The binder covered an acidic stretch of a bacterial YPDG domain-containing protein, where a short helix, neighbouring strands and several loops offered carboxylates, exposed backbone and a few nonpolar surfaces. The binder itself was a 71-residue minibinder that laid two helices against this surface.

Target sequence: MTYPDGSKDTVDVTVTVSEPDAPVVKDDESFAPEYEDGKGKPGEDAKVDAPKFTDKDGNSTTAPEGTKFAPGENAPEGVKVDEATGEITVPVSADAKPGDKITVPVVVTYPDGSKDTVDVTVTSQSLGSL

Starting binder: NLNFEDLSIEELERFIAYLRRIIRRLDRLLANGGGSAVIRMNIRLIFKFIKKLMKILRRKRREAAEAAASQ

All the structures and changes in binding that follow were computed, and none was measured. Each variant was made from, and compared with, the best design up to that point, the parent sequence.

The first variant combined R20L and R62P. In the binder's first helix, R20 lay against target D57 and G58, while R62 in the second helix rested on target T121. When binding was modelled, the pair hurt it badly. No reliable bound arrangement emerged, and the pair was dropped. Proline lacks the backbone NH that a helix needs, making it a suspect, though the leucine may have contributed.

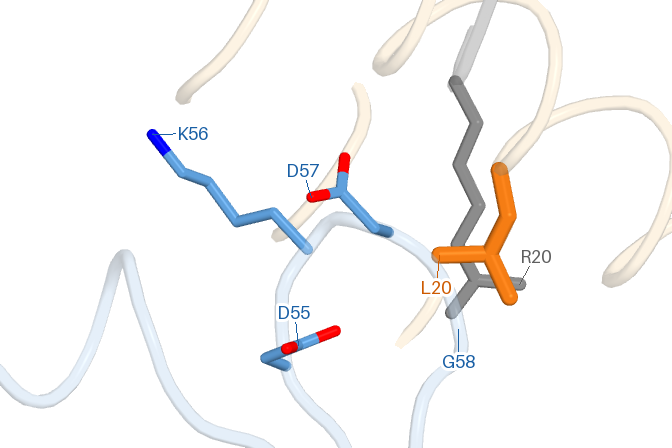
R20L beside target D55 to G58, with the old side chain gray, the new one orange and target residues blue. Throughout, dashed lines are the polar contacts of just the one model drawn; the description keeps to bonds found in a majority of the models.

Next came I22V, at a first-helix position with no lasting hold on the target. The prediction placed it level with the parent sequence. Valine made no steady contact either, so the lost methyl group apparently mattered little, and I22 stayed.

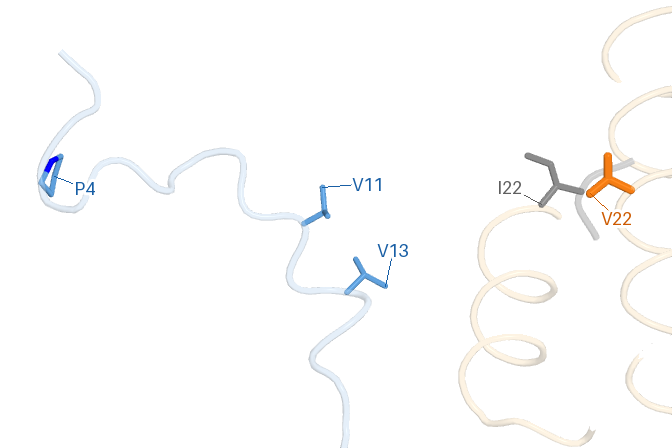
I22V with target P4, V11 and V13.

R20F returned to the arginine beside target D57 and G58. This replacement strengthened predicted binding and entered the parent sequence. The ring reached target T54 and K56 as well, and binder R24 gained a hydrogen bond to the D57 backbone, although binder R44 and K48 loosened their hold on target E29. A flat, rigid ring probably covered this loop better than a flexible arginine.

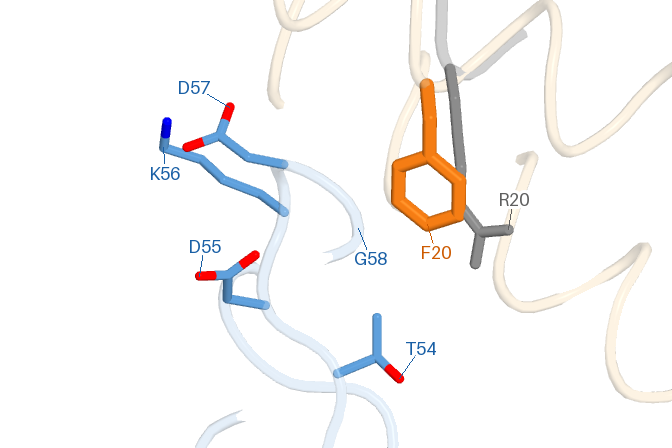
R20F with the target stretch from T54 to G58.

F20W was then paired with K51N. F20 covered that same loop. K51, in the second helix, hydrogen-bonded to the backbone of target D28 and F31, lay against A32 and formed a salt bridge with D116. The mutant was expected to bind far less avidly than the parent sequence. It had no dependable placement and was discarded. Asparagine lacks lysine's reach and charge, and tryptophan may have been too bulky, so either could have been responsible.

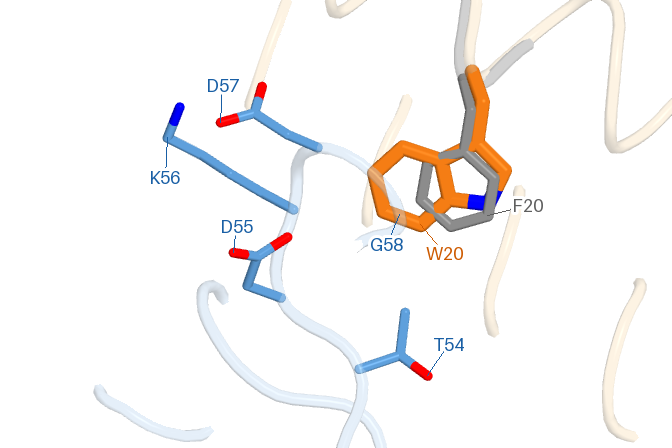
F20W laid onto the earlier design's pose, with target T54 to G58.

R44I altered a second-helix arginine that by now only grazed target P23, V25 and E29. If tested, the model suggested, it would come out ahead of the parent sequence, and it was carried forward. Isoleucine settled against all three residues, binder A37 met target P20, and binder K48 recovered its salt bridge with E29. Proline and valine offer a nonpolar patch, which plausibly suited a branched hydrocarbon better than a charge.

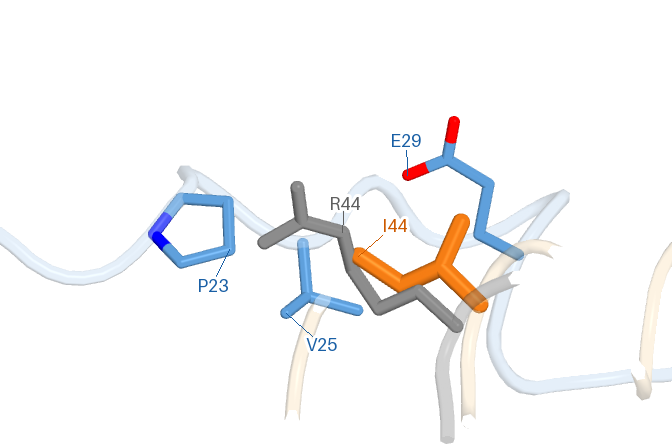
R44I with target P23, V25 and E29.

The binder was next modified through R40Y and E66R. R40 had rested on target P23, and E66 had formed a salt bridge with target K101. Predicted affinity fell, and neither replacement was kept. Tyrosine touched both A22 and P23, while R66 remained against K101 without the salt bridge. Bringing two positive charges together was a likely cost, though the tyrosine's share was unknown.

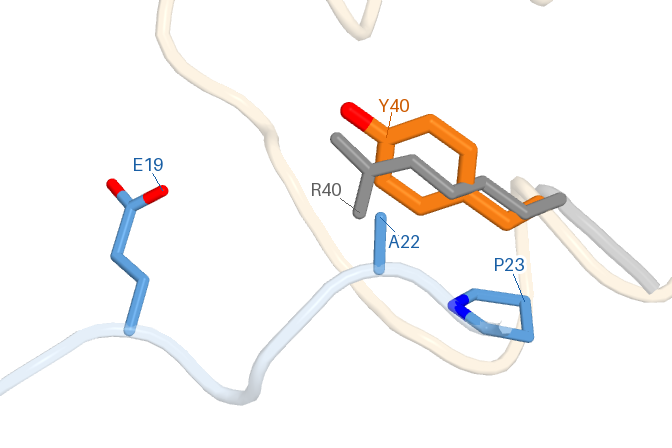
R40Y with target E19, A22 and P23.

F47Q replaced a ring in the middle of the second helix, nestled among target E29, S30, F31, A32, D55 and K56. Binding was evaluated by computation, and the replacement hurt it severely. The model could not place the binder with confidence, so F47 stayed. A smaller, polar glutamine presumably could not fill the space between these two target segments.

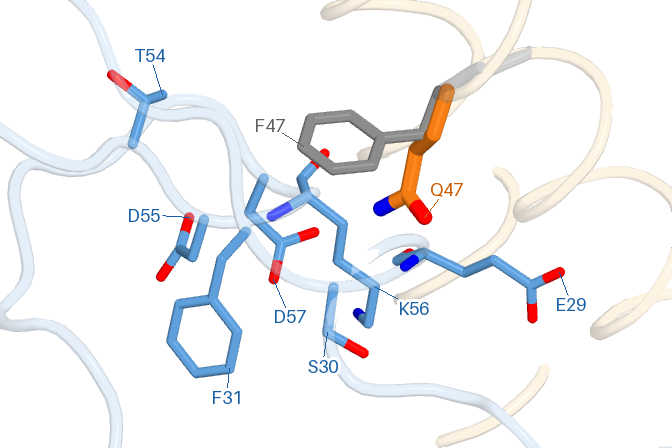
F47Q laid onto the earlier design's pose, with target E29 to F31 and T54 to D57.

R24K changed the binder arginine that leaned on target D57 and hydrogen-bonded to its backbone. The calculation put it about even with the parent sequence, which stood. Lysine held no steady contact, and binder A37 parted from target P20, suggesting that these peripheral contacts contributed little.

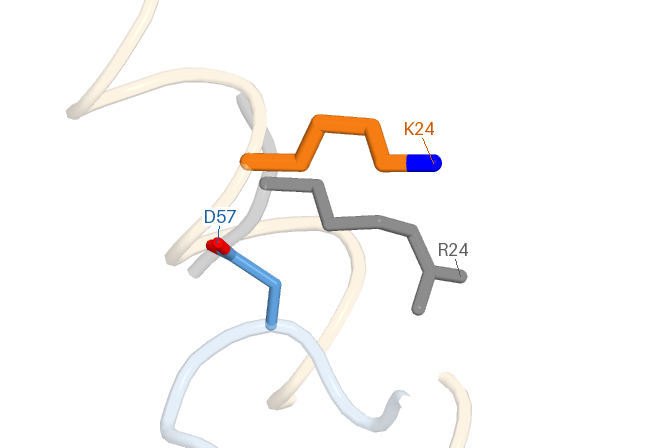
R24K with target D57.

R58E reversed a charge in the second helix, where arginine hydrogen-bonded to the backbone of target Y35 and D119 and formed a salt bridge with D37. The replacement weakened predicted binding and was set aside. Glutamate lost those interactions and lay against target E34, acid beside acid. This site appeared to favor a positive hydrogen-bond donor.

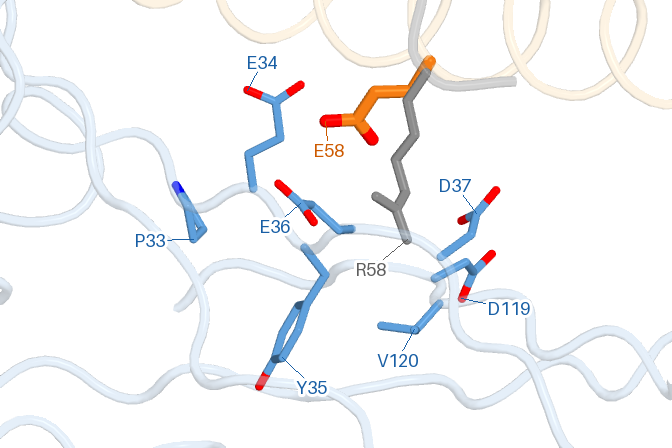
R58E with target E34, Y35, D37 and D119.

D27E and E66D followed together. Binder D27 formed a salt bridge with target K56 but also sat near the like charge of D57, and binder E66 paired with target K101. The mutant was predicted to bind more avidly, and it became the parent sequence. E27 lost the K56 bridge yet remained near D57, while D66 kept the bridge to K101. These contacts did not explain the gain, and neither replacement could be credited alone.

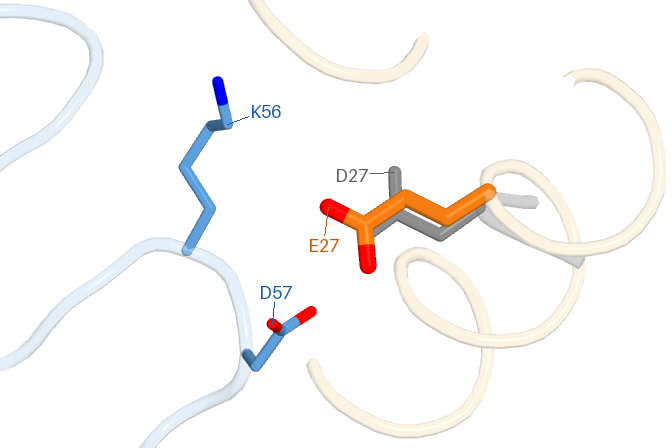
D27E with target K56 and D57.

R40S and K48L removed two positive charges from the second helix. R40 lay on target P23, and K48 lay along target E29 and formed a salt bridge with it. In a test, the pair would be expected to come out ahead, and both were carried forward. Serine still touched P23, and leucine rested on E29 without the bridge. Packing may have mattered more than charge here, although the two effects were not separated.

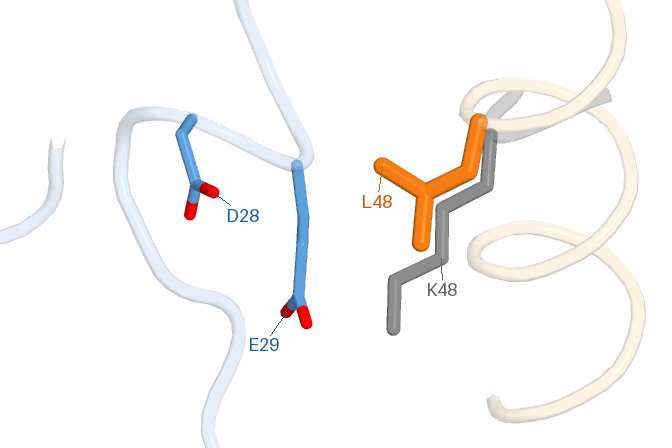
K48L with target D28 and E29.

The binder was then altered through I22V and M41L. I22 still had no regular target partner, whereas M41 lay against target P23. Predicted affinity held roughly steady, leaving the parent sequence in place. V22 stayed clear and L41 only brushed the proline, so close packing from position 41 seemed dispensable.

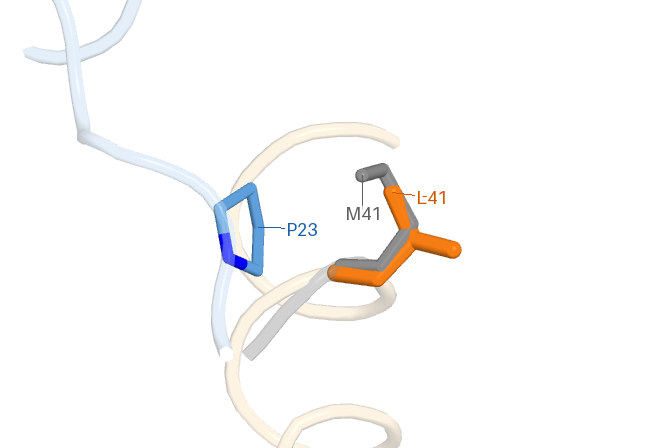
M41L with target P23.

F47Y added a hydroxyl to the binder ring lodged between target E29 to A32 and D55 and K56. When binding was computed, this hurt it greatly, and phenylalanine was retained. Tyrosine kept most of the packing and hydrogen-bonded to the backbone of target A32 and T54. Binder I43 gained contact with K56, while binder M54 lost A32. The contacts alone did not account for so large a drop, but together with F47Q it suggested a site that tolerated neither added polarity nor altered shape.

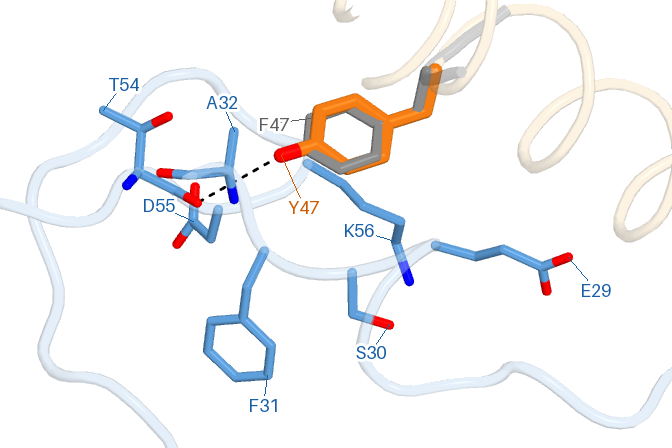
F47Y with target E29 to A32 and T54 to K56.

R25M and F49L changed one residue in each binder helix, neither in steady contact with the target. The prediction set the variant alongside the parent sequence, and it was not adopted. The new side chains also stayed off the target, which probably explained the indifference.

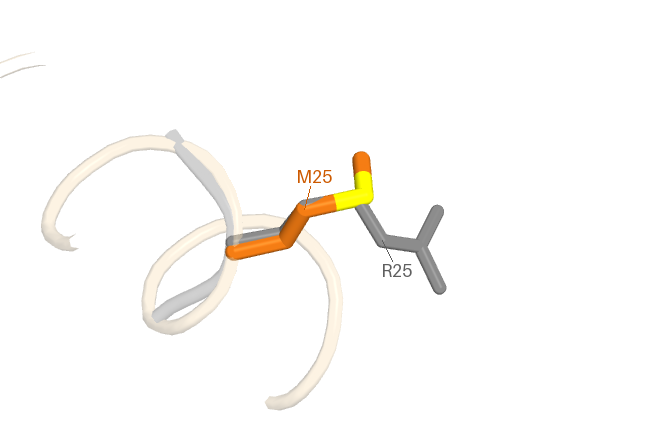
R25M, with no target residue close enough to draw.

I50V and A67S involved two second-helix residues that also lacked target partners. The pair left modelled binding essentially as it was. Neither valine nor serine found a contact, and the parent sequence stood.

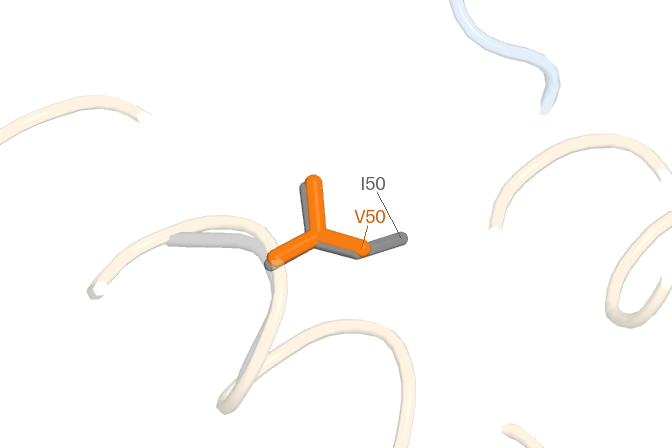
I50V, with no target residue near enough to show.

G35P stiffened the loop between the binder's helices, at a glycine with no persistent target contact. The mutant was expected to bind much as the parent sequence did, and was not kept. Proline merely skimmed target E19, apparently too lightly to matter.

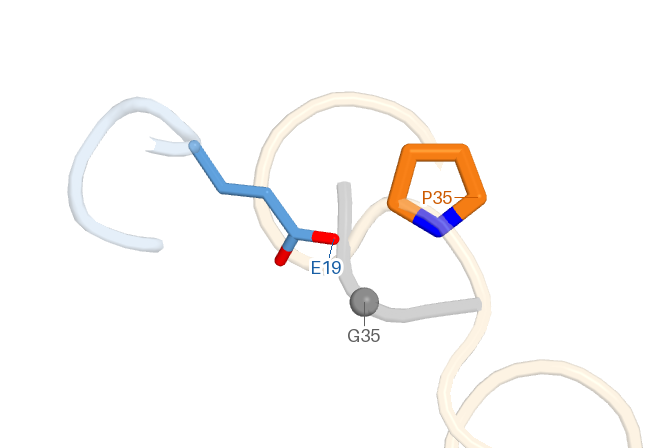
G35P with target E19.

F20W appeared again, now with R62K. F20 lay on target K56, D57 and G58, while R62 formed a salt bridge with target D37 and both touched and hydrogen-bonded to T121. If tested, this variant would be predicted to fall far behind. It yielded no trustworthy complex and was dropped. Two large losses involving tryptophan cast suspicion on its bulk, but it was never tried alone, and lysine may not have reproduced arginine's multiple interactions.

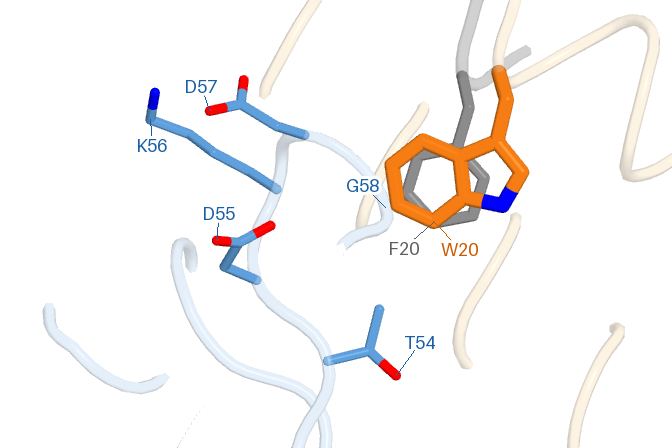
F20W with target T54 to G58.

The binder was also modified through L48E and K51L. L48 rested on target E29, and K51 still linked the D28 and F31 backbone with D116. Predicted affinity fell steeply, no convincing bound position remained, and neither replacement was kept. Glutamate would have faced another acid, and leucine could supply none of lysine's polar bonds, so both were plausible causes.

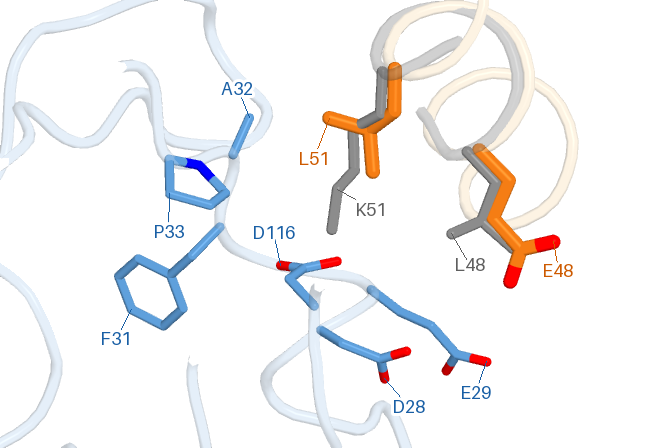
K51L and L48E laid onto the earlier design's pose, with target D28, E29, F31, A32 and D116.

D6A removed a charge from a loop near the binder's N-terminus that had no steady contact with the target. In the computed comparison it neither helped nor hurt binding appreciably. Alanine was equally uninvolved, and D6 stayed.

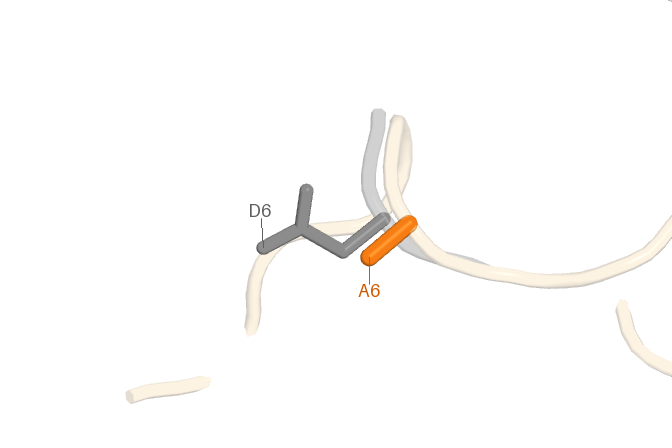
D6A, with no target residue within drawing range.

The best design overall carried R20F, D27E, R40S, R44I, K48L and E66D. It had a confidently modelled interface and was predicted to bind far better than the starting binder.

Final binder: NLNFEDLSIEELERFIAYLFRIIRRLERLLANGGGSAVISMNIILIFLFIKKLMKILRRKRREAADAAASQ

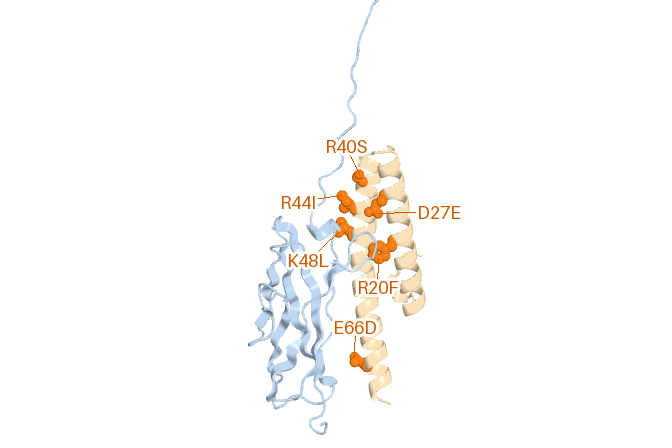
The whole final complex, with the target pale blue, the binder pale orange and side chains that differ from the start as orange spheres.

Taken together, the predictions favored a binder with well-fitted nonpolar side chains and precisely placed charges. They favored phenylalanine at binder position 47, between the target's short helix and its D55 and K56 loop, another phenylalanine at 20 over K56 to G58, and isoleucine at 44 on the P23 and V25 patch. Serine at 40 and leucine at 48 were favored as a pair, as were glutamate at 27 and aspartate at 66, the latter facing target K101.

Along the target's acidic strands and exposed backbone, the predictions favored long, positive donors: R58 and, on evidence only from paired replacements, K51 and R62. They argued against glutamine or tyrosine at 47 and an acid at 58, and less certainly against tryptophan at 20, proline in the second helix, and like charges facing target E29 or K101. Replacements away from the interface made little predicted difference.